# A nanobody against a bacterial DUF1844 protein

Our target is a bacterial DUF1844 domain-containing protein, or possibly one domain of it.

Target sequence: MTDDKKAHTEDAGGKPQTSGSPPLPTINFATFIFSLNSSALVQLGMMEDPMTGQKTKNLPMAKQTIDVISMLEEKTRGNLDGDEAAMIKNILYDLRILYVKEKG

Starting nanobody, numbered sequentially rather than by an antibody scheme: QVQLVESGGGLVQPGGSLRLSCAASGFNFDAYVMYWVRQPPGKGLEWVSGIEPVGGFTIYADSVEGRFTIIRDNDKKMVYLQMTSLKTEDTAVYYCAKGYSLLSRRGIKYEGQGTQVTVSS

The two are predicted to dock like this:
């Protein structure tokens, strides 16, 4: 935790220079989709859950998260800049492949 | 025009430290995972580290974990690599790169000339 209620850190990757929570990320379409991507990767067992420090699979939850990202891609079609459109399509591509591999 | 401009390389003794910088422009920085990749002398590119735009997740090659730290500053559109405990094996040209996933090397692209790091007695 940095100071109570204050954002102090420049990093989010578990950097040691603060005594508390990292600052809240800037919210925009790209950062929101990446937060969902990170949740899906944790649920697929590909990354450690930051709350437990362990890799565990929750495939039903991973599927749900991927479906949320897919719905957002569909609802935003035609309204994204080129980088945003490429990002969400590539994220979905990679997540779907991982889901199939982990499901068996 | 996508630009990734690396700097901060140099000659350092084993056990020393360096901090590399990457200035990004010409694209939506928040839409990309940022990476450091390197090319040792006479060898192909190898992946070093990556960081997501929200800053919650990082990943490192086994050979550098515990010694290198990747940092990004989305407001300044900068990526850094803090290197410590440098070894002669870390000698390489270091490139900043962008892509879409921490866990996939598919689509990683670098654009700059890189910055030379030489670790030598």
């Amino acid at each position: 935790m940095t100071d109570d209620k204050k954002a102090h850190t420049e990093d989010a990757g578990g950097k040691p220079q603060t005594s508390g929570s990292p600052p809240l990320p800037t919210i925009n379409f790209a950062t929101f989709i990446f937060s969902l991507n990170s949740s899906a990767l944790v649920q697929l067992g590909m990354m450690e859950d930051p709350m437990t420090g362990q890799k565990t699979k929750n495939l039903p939850m991973a599927k749900q998260t991927i479906d949320v990202i897919s719905m957002l891609e569909e609802k935003t079609r035609g309204n994204l800049d080129g980088d945003e459109a490429a990002m969400i399509k590539n994220i979905l591509y990679d997540l779907r492949i991982l889901y199939v591999k982990e499901k068996g | 025009q996508v630009q990734l401009v690396e700097s901060g390389g140099g000659l350092v003794q084993p056990g020393g430290s360096l901090r590399l910088s990457c200035a990004a422009s010409g694209f939506n920085f928040d839409a990309y995972v940022m990476y450091w990749v390197r090319q040792p002398p006479g060898k192909g590119l190898e992946w070093v580290s990556g960081i997501e735009p929200v800053g919650g997740f990082t990943i490192y090659a086994d050979s550098v974990e515990g010694r290198f730290t990747i940092i990004r500053d989305n407001d300044k559109k900068m990526v850094y690599l803090q290197m410590t405990s440098l070894k002669t094996e870390d000698t390489a040209v270091y490139y900043c790169a962008k892509g879409y996933s921490l866990l996939s090397r598919r689509g990683i692209k670098y654009e700059g000339q890189g910055t030379q790091v030489t670790v030598s007695s």

Every structure and binding effect here is a computer prediction, not a measurement.

## The CDR2 and CDR3 loops

In round 1, we change the binder's Gly56 to Pro, Ser101 to Thr and Leu103 to Ile, and the design scores about level with the start. Pro56 reaches target Pro50, Thr101 rests against target Ile91 and Asp94, and Ile103 adds target Leu98 to the leucine's partners, Leu41 and Met46. The pose shifts, and the added contacts bring no net gain. The starting design remains our template, the best so far, on which each round builds.

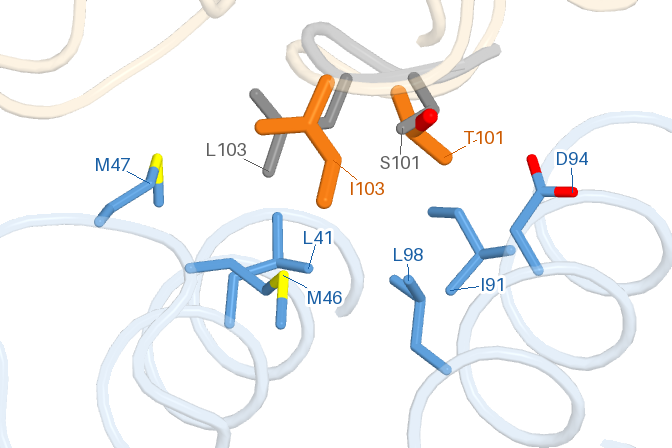
Leu103 to Ile and Ser101 to Thr, with old side chains in gray, new ones in orange, and target residues including Leu41, Ile91, Asp94 and Leu98 in blue. Dashes in these pictures mark polar contacts in a single prediction; some don't hold up in repeat predictions, and the text doesn't count them.

Round 2 tries Glu52 to Ser and Tyr100 to His, and scores far below the template. Glu52 had hydrogen-bonded to target Ser38, while Tyr100 lay across target Ala86, Met87 and Asn90. With both shortened, the binder cannot be placed reliably, and either substitution could be responsible.

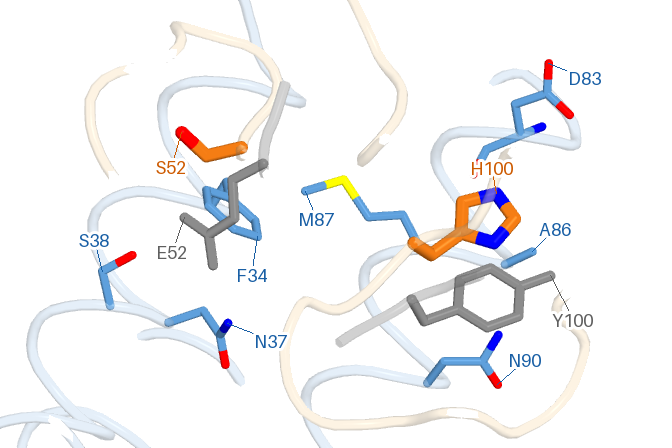
Tyr100 to His and Glu52 to Ser, with target Ser38, Ala86, Met87 and Asn90.

Round 3, Gly55 to Val, is expected to give a weaker binder. The glycine had no steady partner, and the valine meets target Ser38 and Pro50. But the pose shifts, and despite gains elsewhere, CDR1 loosens: binder Asn28 loses target Asp83, and binder Asp30 loses its hydrogen bond to the target's own Asn28. In this template, those losses seem to outweigh the gains.

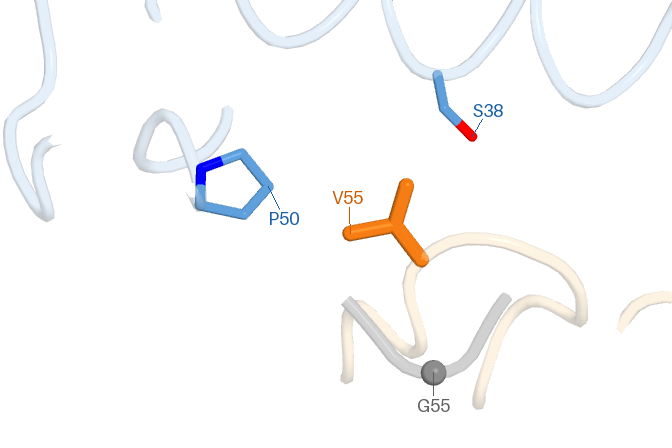
Gly55 to Val beside target Ser38 and Pro50, with the old binder overlaid on the new pose.

## CDR1 and the neighboring loops

Round 4 combines Ala31 to Ile, Gly56 to Met and Thr58 to His. It scores far below the template, with no dependable binding mode. Of the original residues, only Ala31 steadily touched the target, at Asp83 and Met87. A branched isoleucine may crowd that spot, though this round cannot isolate it.

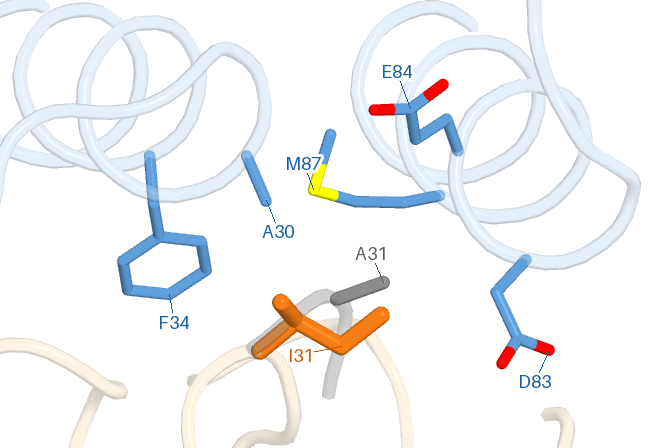
Ala31 to Ile among target Ala30, Phe34, Asp83 and Met87.

In round 5, Asp30 to Leu scores about the same as the template, which we keep. Leucine still leans on target Thr31 but cannot make the aspartate's hydrogen bond to target Asn28. As the pose adjusts, binder Ser104 gains one to target Asp94, which may compensate.

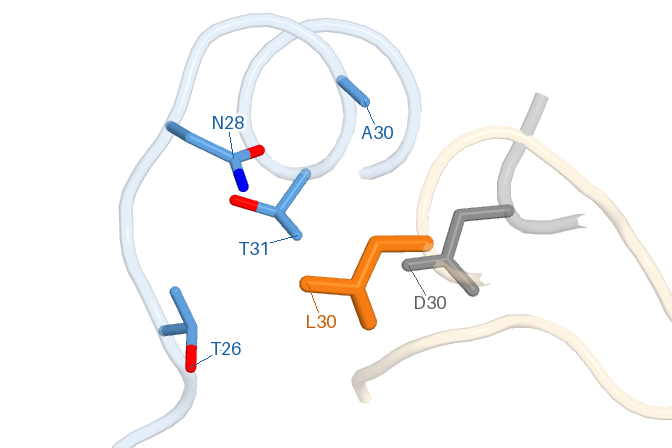
Asp30 to Leu near target Thr26, Asn28, Ala30 and Thr31.

With Gly55 to Gln, Tyr100 to Asn and Arg106 to Lys, round 6 is expected to give a much weaker binder. Arg106 had a hydrogen bond to target Asn90, a contact with Tyr93 and a salt bridge to Asp94. Lysine keeps the charge but lacks arginine's broad, flat hydrogen-bonding group. The Tyr100 ring is gone too, and no trustworthy pose emerges to help us separate the effects.

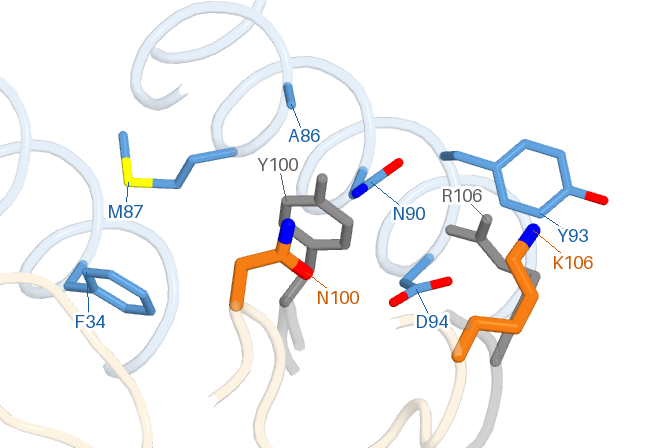
Tyr100 to Asn and Arg106 to Lys, with target Met87, Asn90, Tyr93 and Asp94.

Round 7 brings Asp30 to Glu, Pro53 to Asn and Val54 to Ile, and scores far below the template. Pro53 had sat against target Phe34, Val54 against target Pro25 and Thr31, and Asp30 by target Asn28 and Thr31. The new placement is uncertain. Trading a rigid, nonpolar proline for an amide beside an aromatic ring is one possible cause.

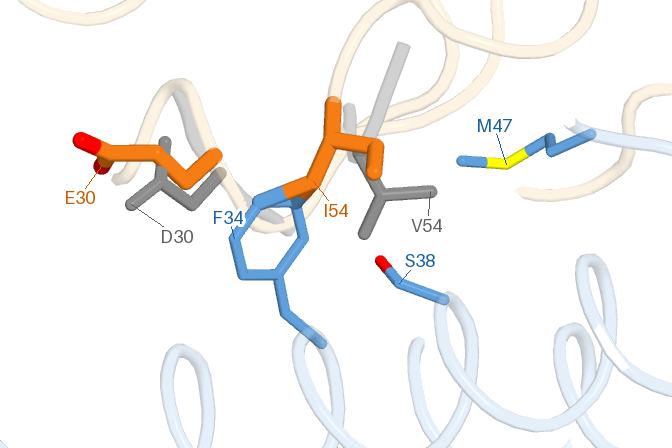
Val54 to Ile and Asp30 to Glu, with target Phe34, Ser38 and Met47 and the old binder laid over the new pose.

## CDR2 around target Ser38

Round 8 makes one substitution, Glu52 to Asn, and we expect a much weaker binder. Glutamate reached target Ser38 with a hydrogen bond, whereas the shorter, neutral asparagine leaves the complex without a reliable arrangement. Position 52 matters in its own right, perhaps through side-chain length.

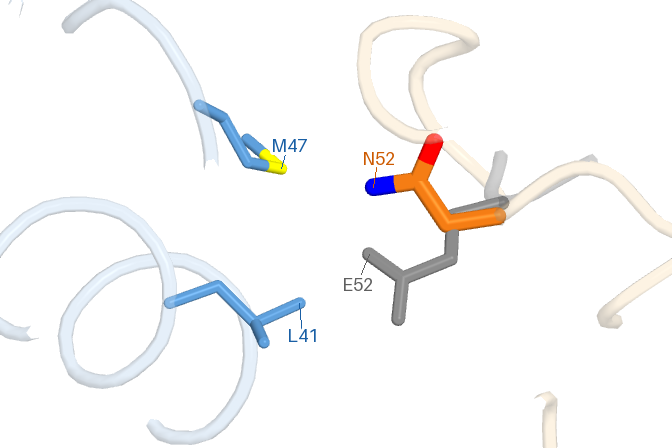
Glu52 to Asn, with target Leu41 and Met47 and the old binder superimposed on the new pose.

Gly55 to Leu, in round 9, scores below the template. Leucine finds target Ser38, and binder Val54 and Ser104 pick up contacts as the pose moves. Yet the same CDR1 links to target Asp83 and Asn28 disappear as with valine. On this template, bulk at 55 appears to cost contacts elsewhere.

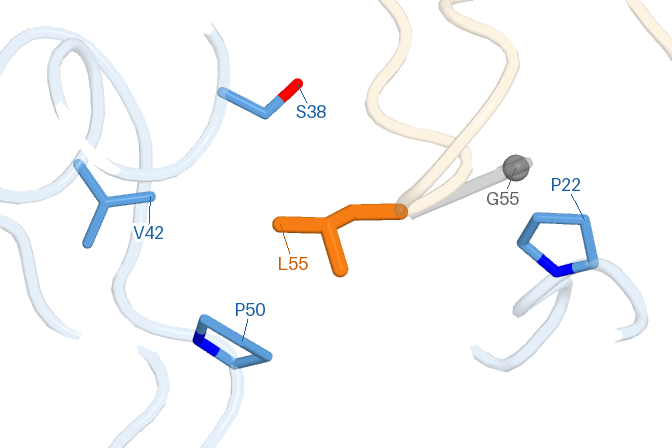
Gly55 to Leu near target Ser38, Val42 and Pro50, with the old binder overlaid on the new pose.

## The target helix from Asp83 to Asp94

Round 10 pairs Asn28 to Glu with Arg106 to Pro in the binder, and scores far below the template. No convincing pose remains. Binder Asn28 had hydrogen-bonded to target Asp81 and Asp83, which could repel a glutamate. Proline, meanwhile, cannot replace the arginine's salt bridge to target Asp94 and may distort the loop.

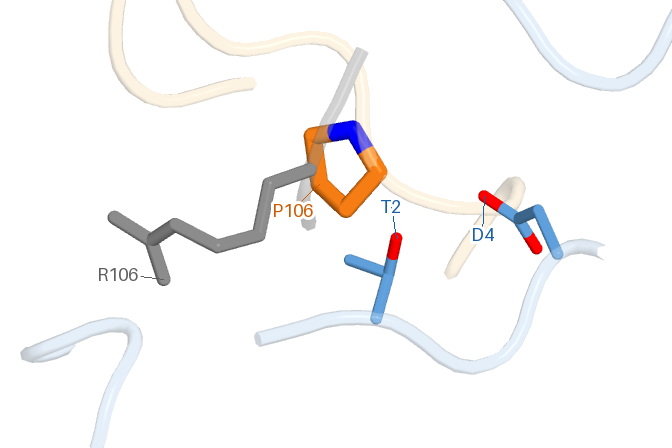
Arg106 to Pro, with target Thr2 and Asp4 and the old binder laid over the new pose.

Round 11 takes Phe27 to Pro, Tyr32 to Phe and Tyr100 to Glu, and is expected to give a weaker binder. Phe27 only grazed target Asp83, but Tyr32 hydrogen-bonded to it, and phenylalanine lacks the hydroxyl. The nanobody now docks differently, with Phe32 at target Glu48 and Glu100 at target Pro50, so both positions have left their old helix.

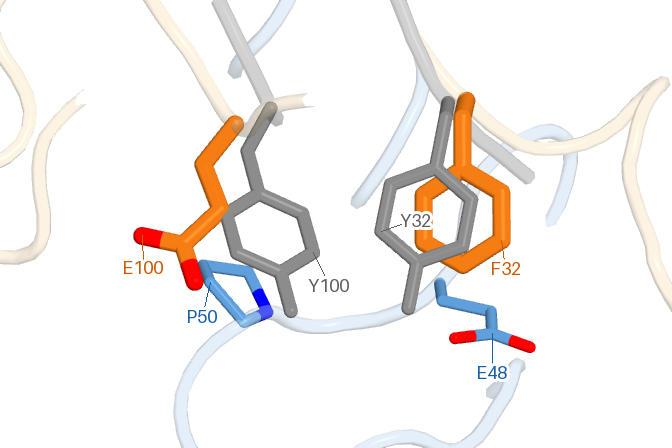
Tyr100 to Glu and Tyr32 to Phe by target Glu48 and Pro50, with the old binder superimposed on the new pose.

In round 12, the binder's Asn28 to Ser, Tyr32 to Ala and Tyr100 to Arg together score far below the template. These substitutions shrink the partners of target Asp83 and put a charge where a ring covered target Met87. Any of them might explain why the binder finds no clear seat.

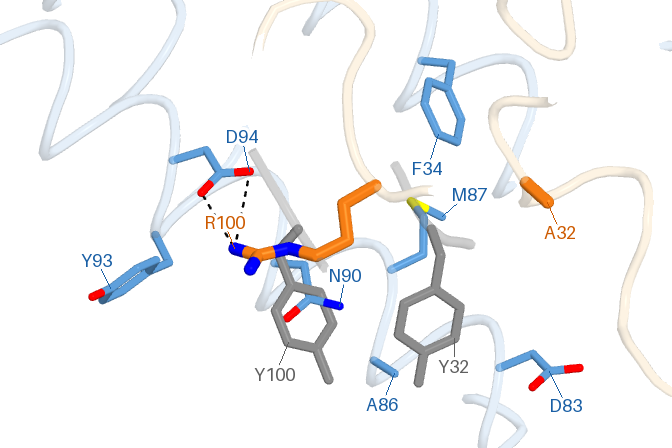
Tyr100 to Arg and Tyr32 to Ala, with target Asp83, Ala86, Met87 and Asn90.

## The surface around target Phe34 and Leu41

Round 13 tries Glu52 to Met and Leu103 to Val, and scores above the template. Position 52 swaps its hydrogen bond to target Ser38 for contact with target Phe34, which binder Val54 also reaches as the pose shifts. The smaller Val103 only brushes target Leu41, Met46, Met47 and Leu98. A long, flexible methionine plausibly suits the aromatic ring, but we cannot credit it alone. Both substitutions enter the template.

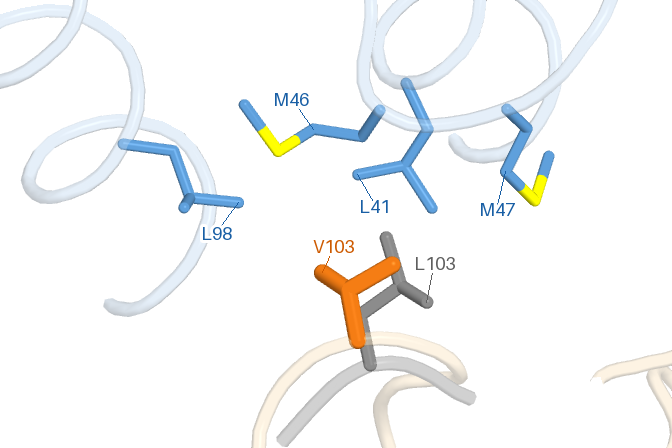
Leu103 to Val facing target Leu41, Met46, Met47 and Leu98.

Round 14 adds Val33 to Pro, Tyr100 to Asn and Ser104 to Thr, and we expect a far weaker binder. Val33 had touched target Phe34, Tyr100 covered target Ala86, Met87 and Asn90, and Ser104 skimmed target Asp94. The pose is now unresolved, perhaps because of the missing ring or proline's constraint on the backbone.

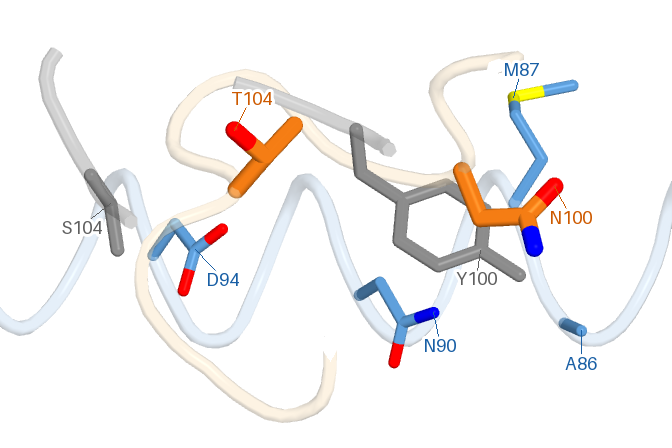
Tyr100 to Asn and Ser104 to Thr, with target Ala86, Met87, Asn90 and Asp94.

Round 15, Ile59 to Asp, is expected to give a stronger binder. Neither residue has a steady target partner, so direct contacts do not explain the gain. The effect may be indirect, since binder Met52 now reaches target Met47 and binder Val103 settles against target Leu41 and Met46. Asp59 joins the template.

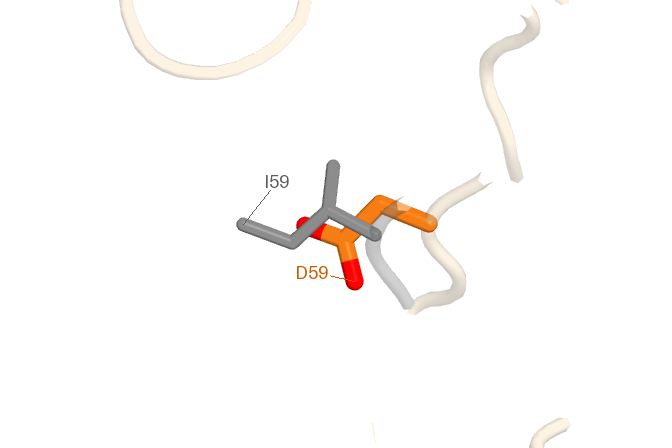
Ile59 to Asp, with no target residue near enough to draw.

Round 16 makes Met52 to Glu, Gly55 to Val and Ser101 to Gln, and scores above the template. Where serine hardly reached target Asp94, Gln101 lies against Asp94 and Leu41 and hydrogen-bonds to target Asn37. Val55 meets target Ser38, while the restored Glu52 only grazes Ser38 and Phe34. Binder Leu102 gains target Met47 and binder Arg106 bonds to the backbone of target Asn90, although Val103 loses target Leu41.

Notice that Val55, unfavorable alone in round 3, now comes without the CDR1 losses. Glutamine's reach across both target helices is a tempting explanation for the gain, but it is never tested alone. All three substitutions go into the template.

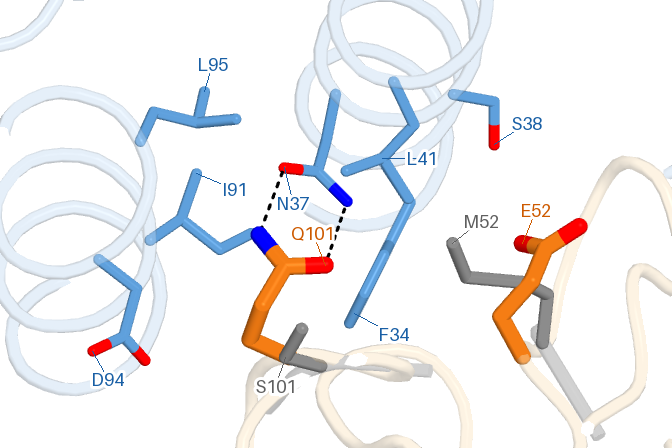
Met52 to Glu and Ser101 to Gln among target Phe34, Asn37, Ser38, Leu41 and Asp94.

## Across the two target helices

In round 17, Tyr100 to Ser and Gln101 to Leu score far below the template, leaving no credible pose. Serine is too small to cover target Ala86, Met87 and Asn90 as tyrosine did, and leucine's side chain cannot hydrogen-bond to target Asn37. Either loss could matter.

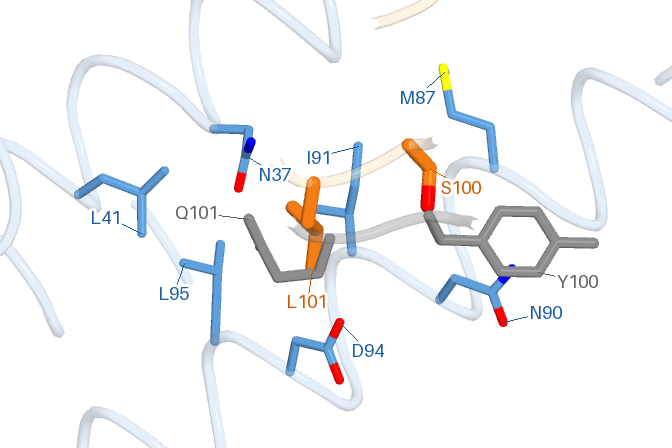
Gln101 to Leu and Tyr100 to Ser, with target Asn37, Leu41, Met87, Asn90 and Asp94.

Glu52 to Asp, in round 18, is expected to give a weaker binder. Aspartate actually engages the target more closely, touching Phe34 and hydrogen-bonding to Ser38. But binder Asn28 lets go of target Asp83, and binder Asp30 loses its bond to target Asn28. Perhaps satisfying the shorter side chain pulls CDR1 out of line.

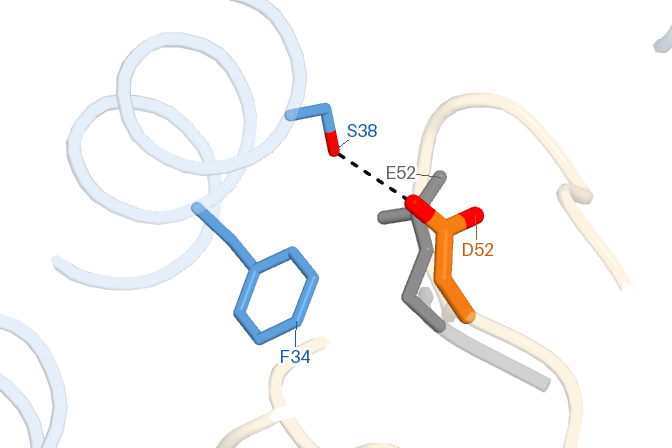
Glu52 to Asp beside target Phe34 and Ser38.

Round 19 combines Ala31 to Asp and Tyr32 to Leu, and scores far below the template. The pose shifts, position 31 moves from target Met87 to Ala30, and Leu32 loses the tyrosine's hold on target Asp83. Binder Asn28 and Asp30 lose hydrogen bonds as well. Adding a negative charge near Asp83 while removing a donor probably disfavors this patch.

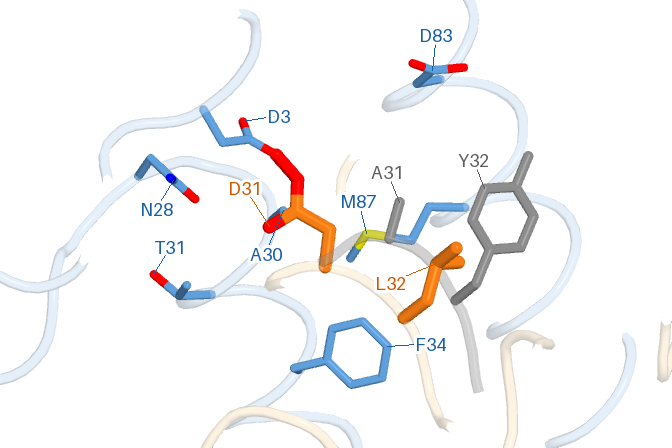
Ala31 to Asp and Tyr32 to Leu, with target Asn28, Ala30, Asp83 and Met87.

## The whole interface

The best design is the template from round 16. It carries Gly55 to Val, Ile59 to Asp, Ser101 to Gln and Leu103 to Val, with position 52 back at glutamate. It scores far above the start, and its interface is confidently predicted.

Final sequence: QVQLVESGGGLVQPGGSLRLSCAASGFNFDAYVMYWVRQPPGKGLEWVSGIEPVVGFTDYADSVEGRFTIIRDNDKKMVYLQMTSLKTEDTAVYYCAKGYQLVSRRGIKYEGQGTQVTVSS

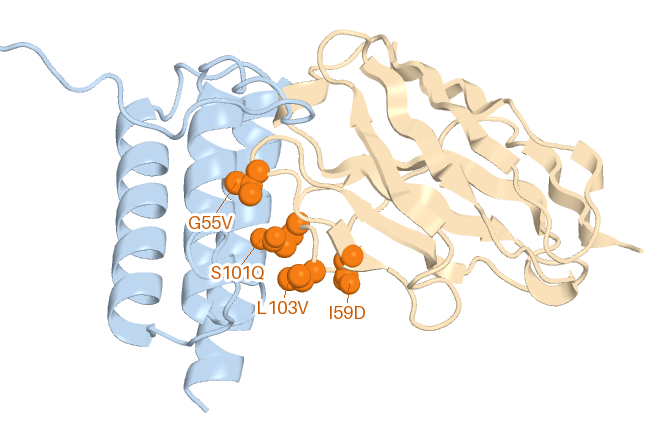
The final complex, with the target in pale blue, the binder in pale orange and side chains that differ from the start as orange spheres.

So what does this target want? In CDR1, the predictions favor hydrogen-bonding partners for target Asp83, supplied by binder Tyr32 and the backbone of binder Asn28, with a small Ala31 against target Met87. Position 30 is more forgiving and tolerates leucine.

Around target Phe34, they favor compact nonpolar residues: binder Val33, Pro53 and Val54. Binder Phe57 extends that surface toward target Val42, Met47 and Pro50. Position 52 fares best with a long side chain, glutamate or methionine, and Asp59 helps without steady contact.

In CDR3, they favor an aromatic Tyr100 over target Met87, a long polar Gln101 reaching target Asn37, nonpolar Leu102 and Val103 at target Met47 and Leu98, and a positive Arg106 paired with target Asp94. Every design that replaces Tyr100 or Arg106 scores lower, though always with other substitutions present.

The predictions argue against shortening residue 52, against new acids near target Asp83, and against bulk at 55 on its own, since valine there appears in a better design only in combination. Above all, they favor new contacts that leave CDR1's hold on target Asp83 intact.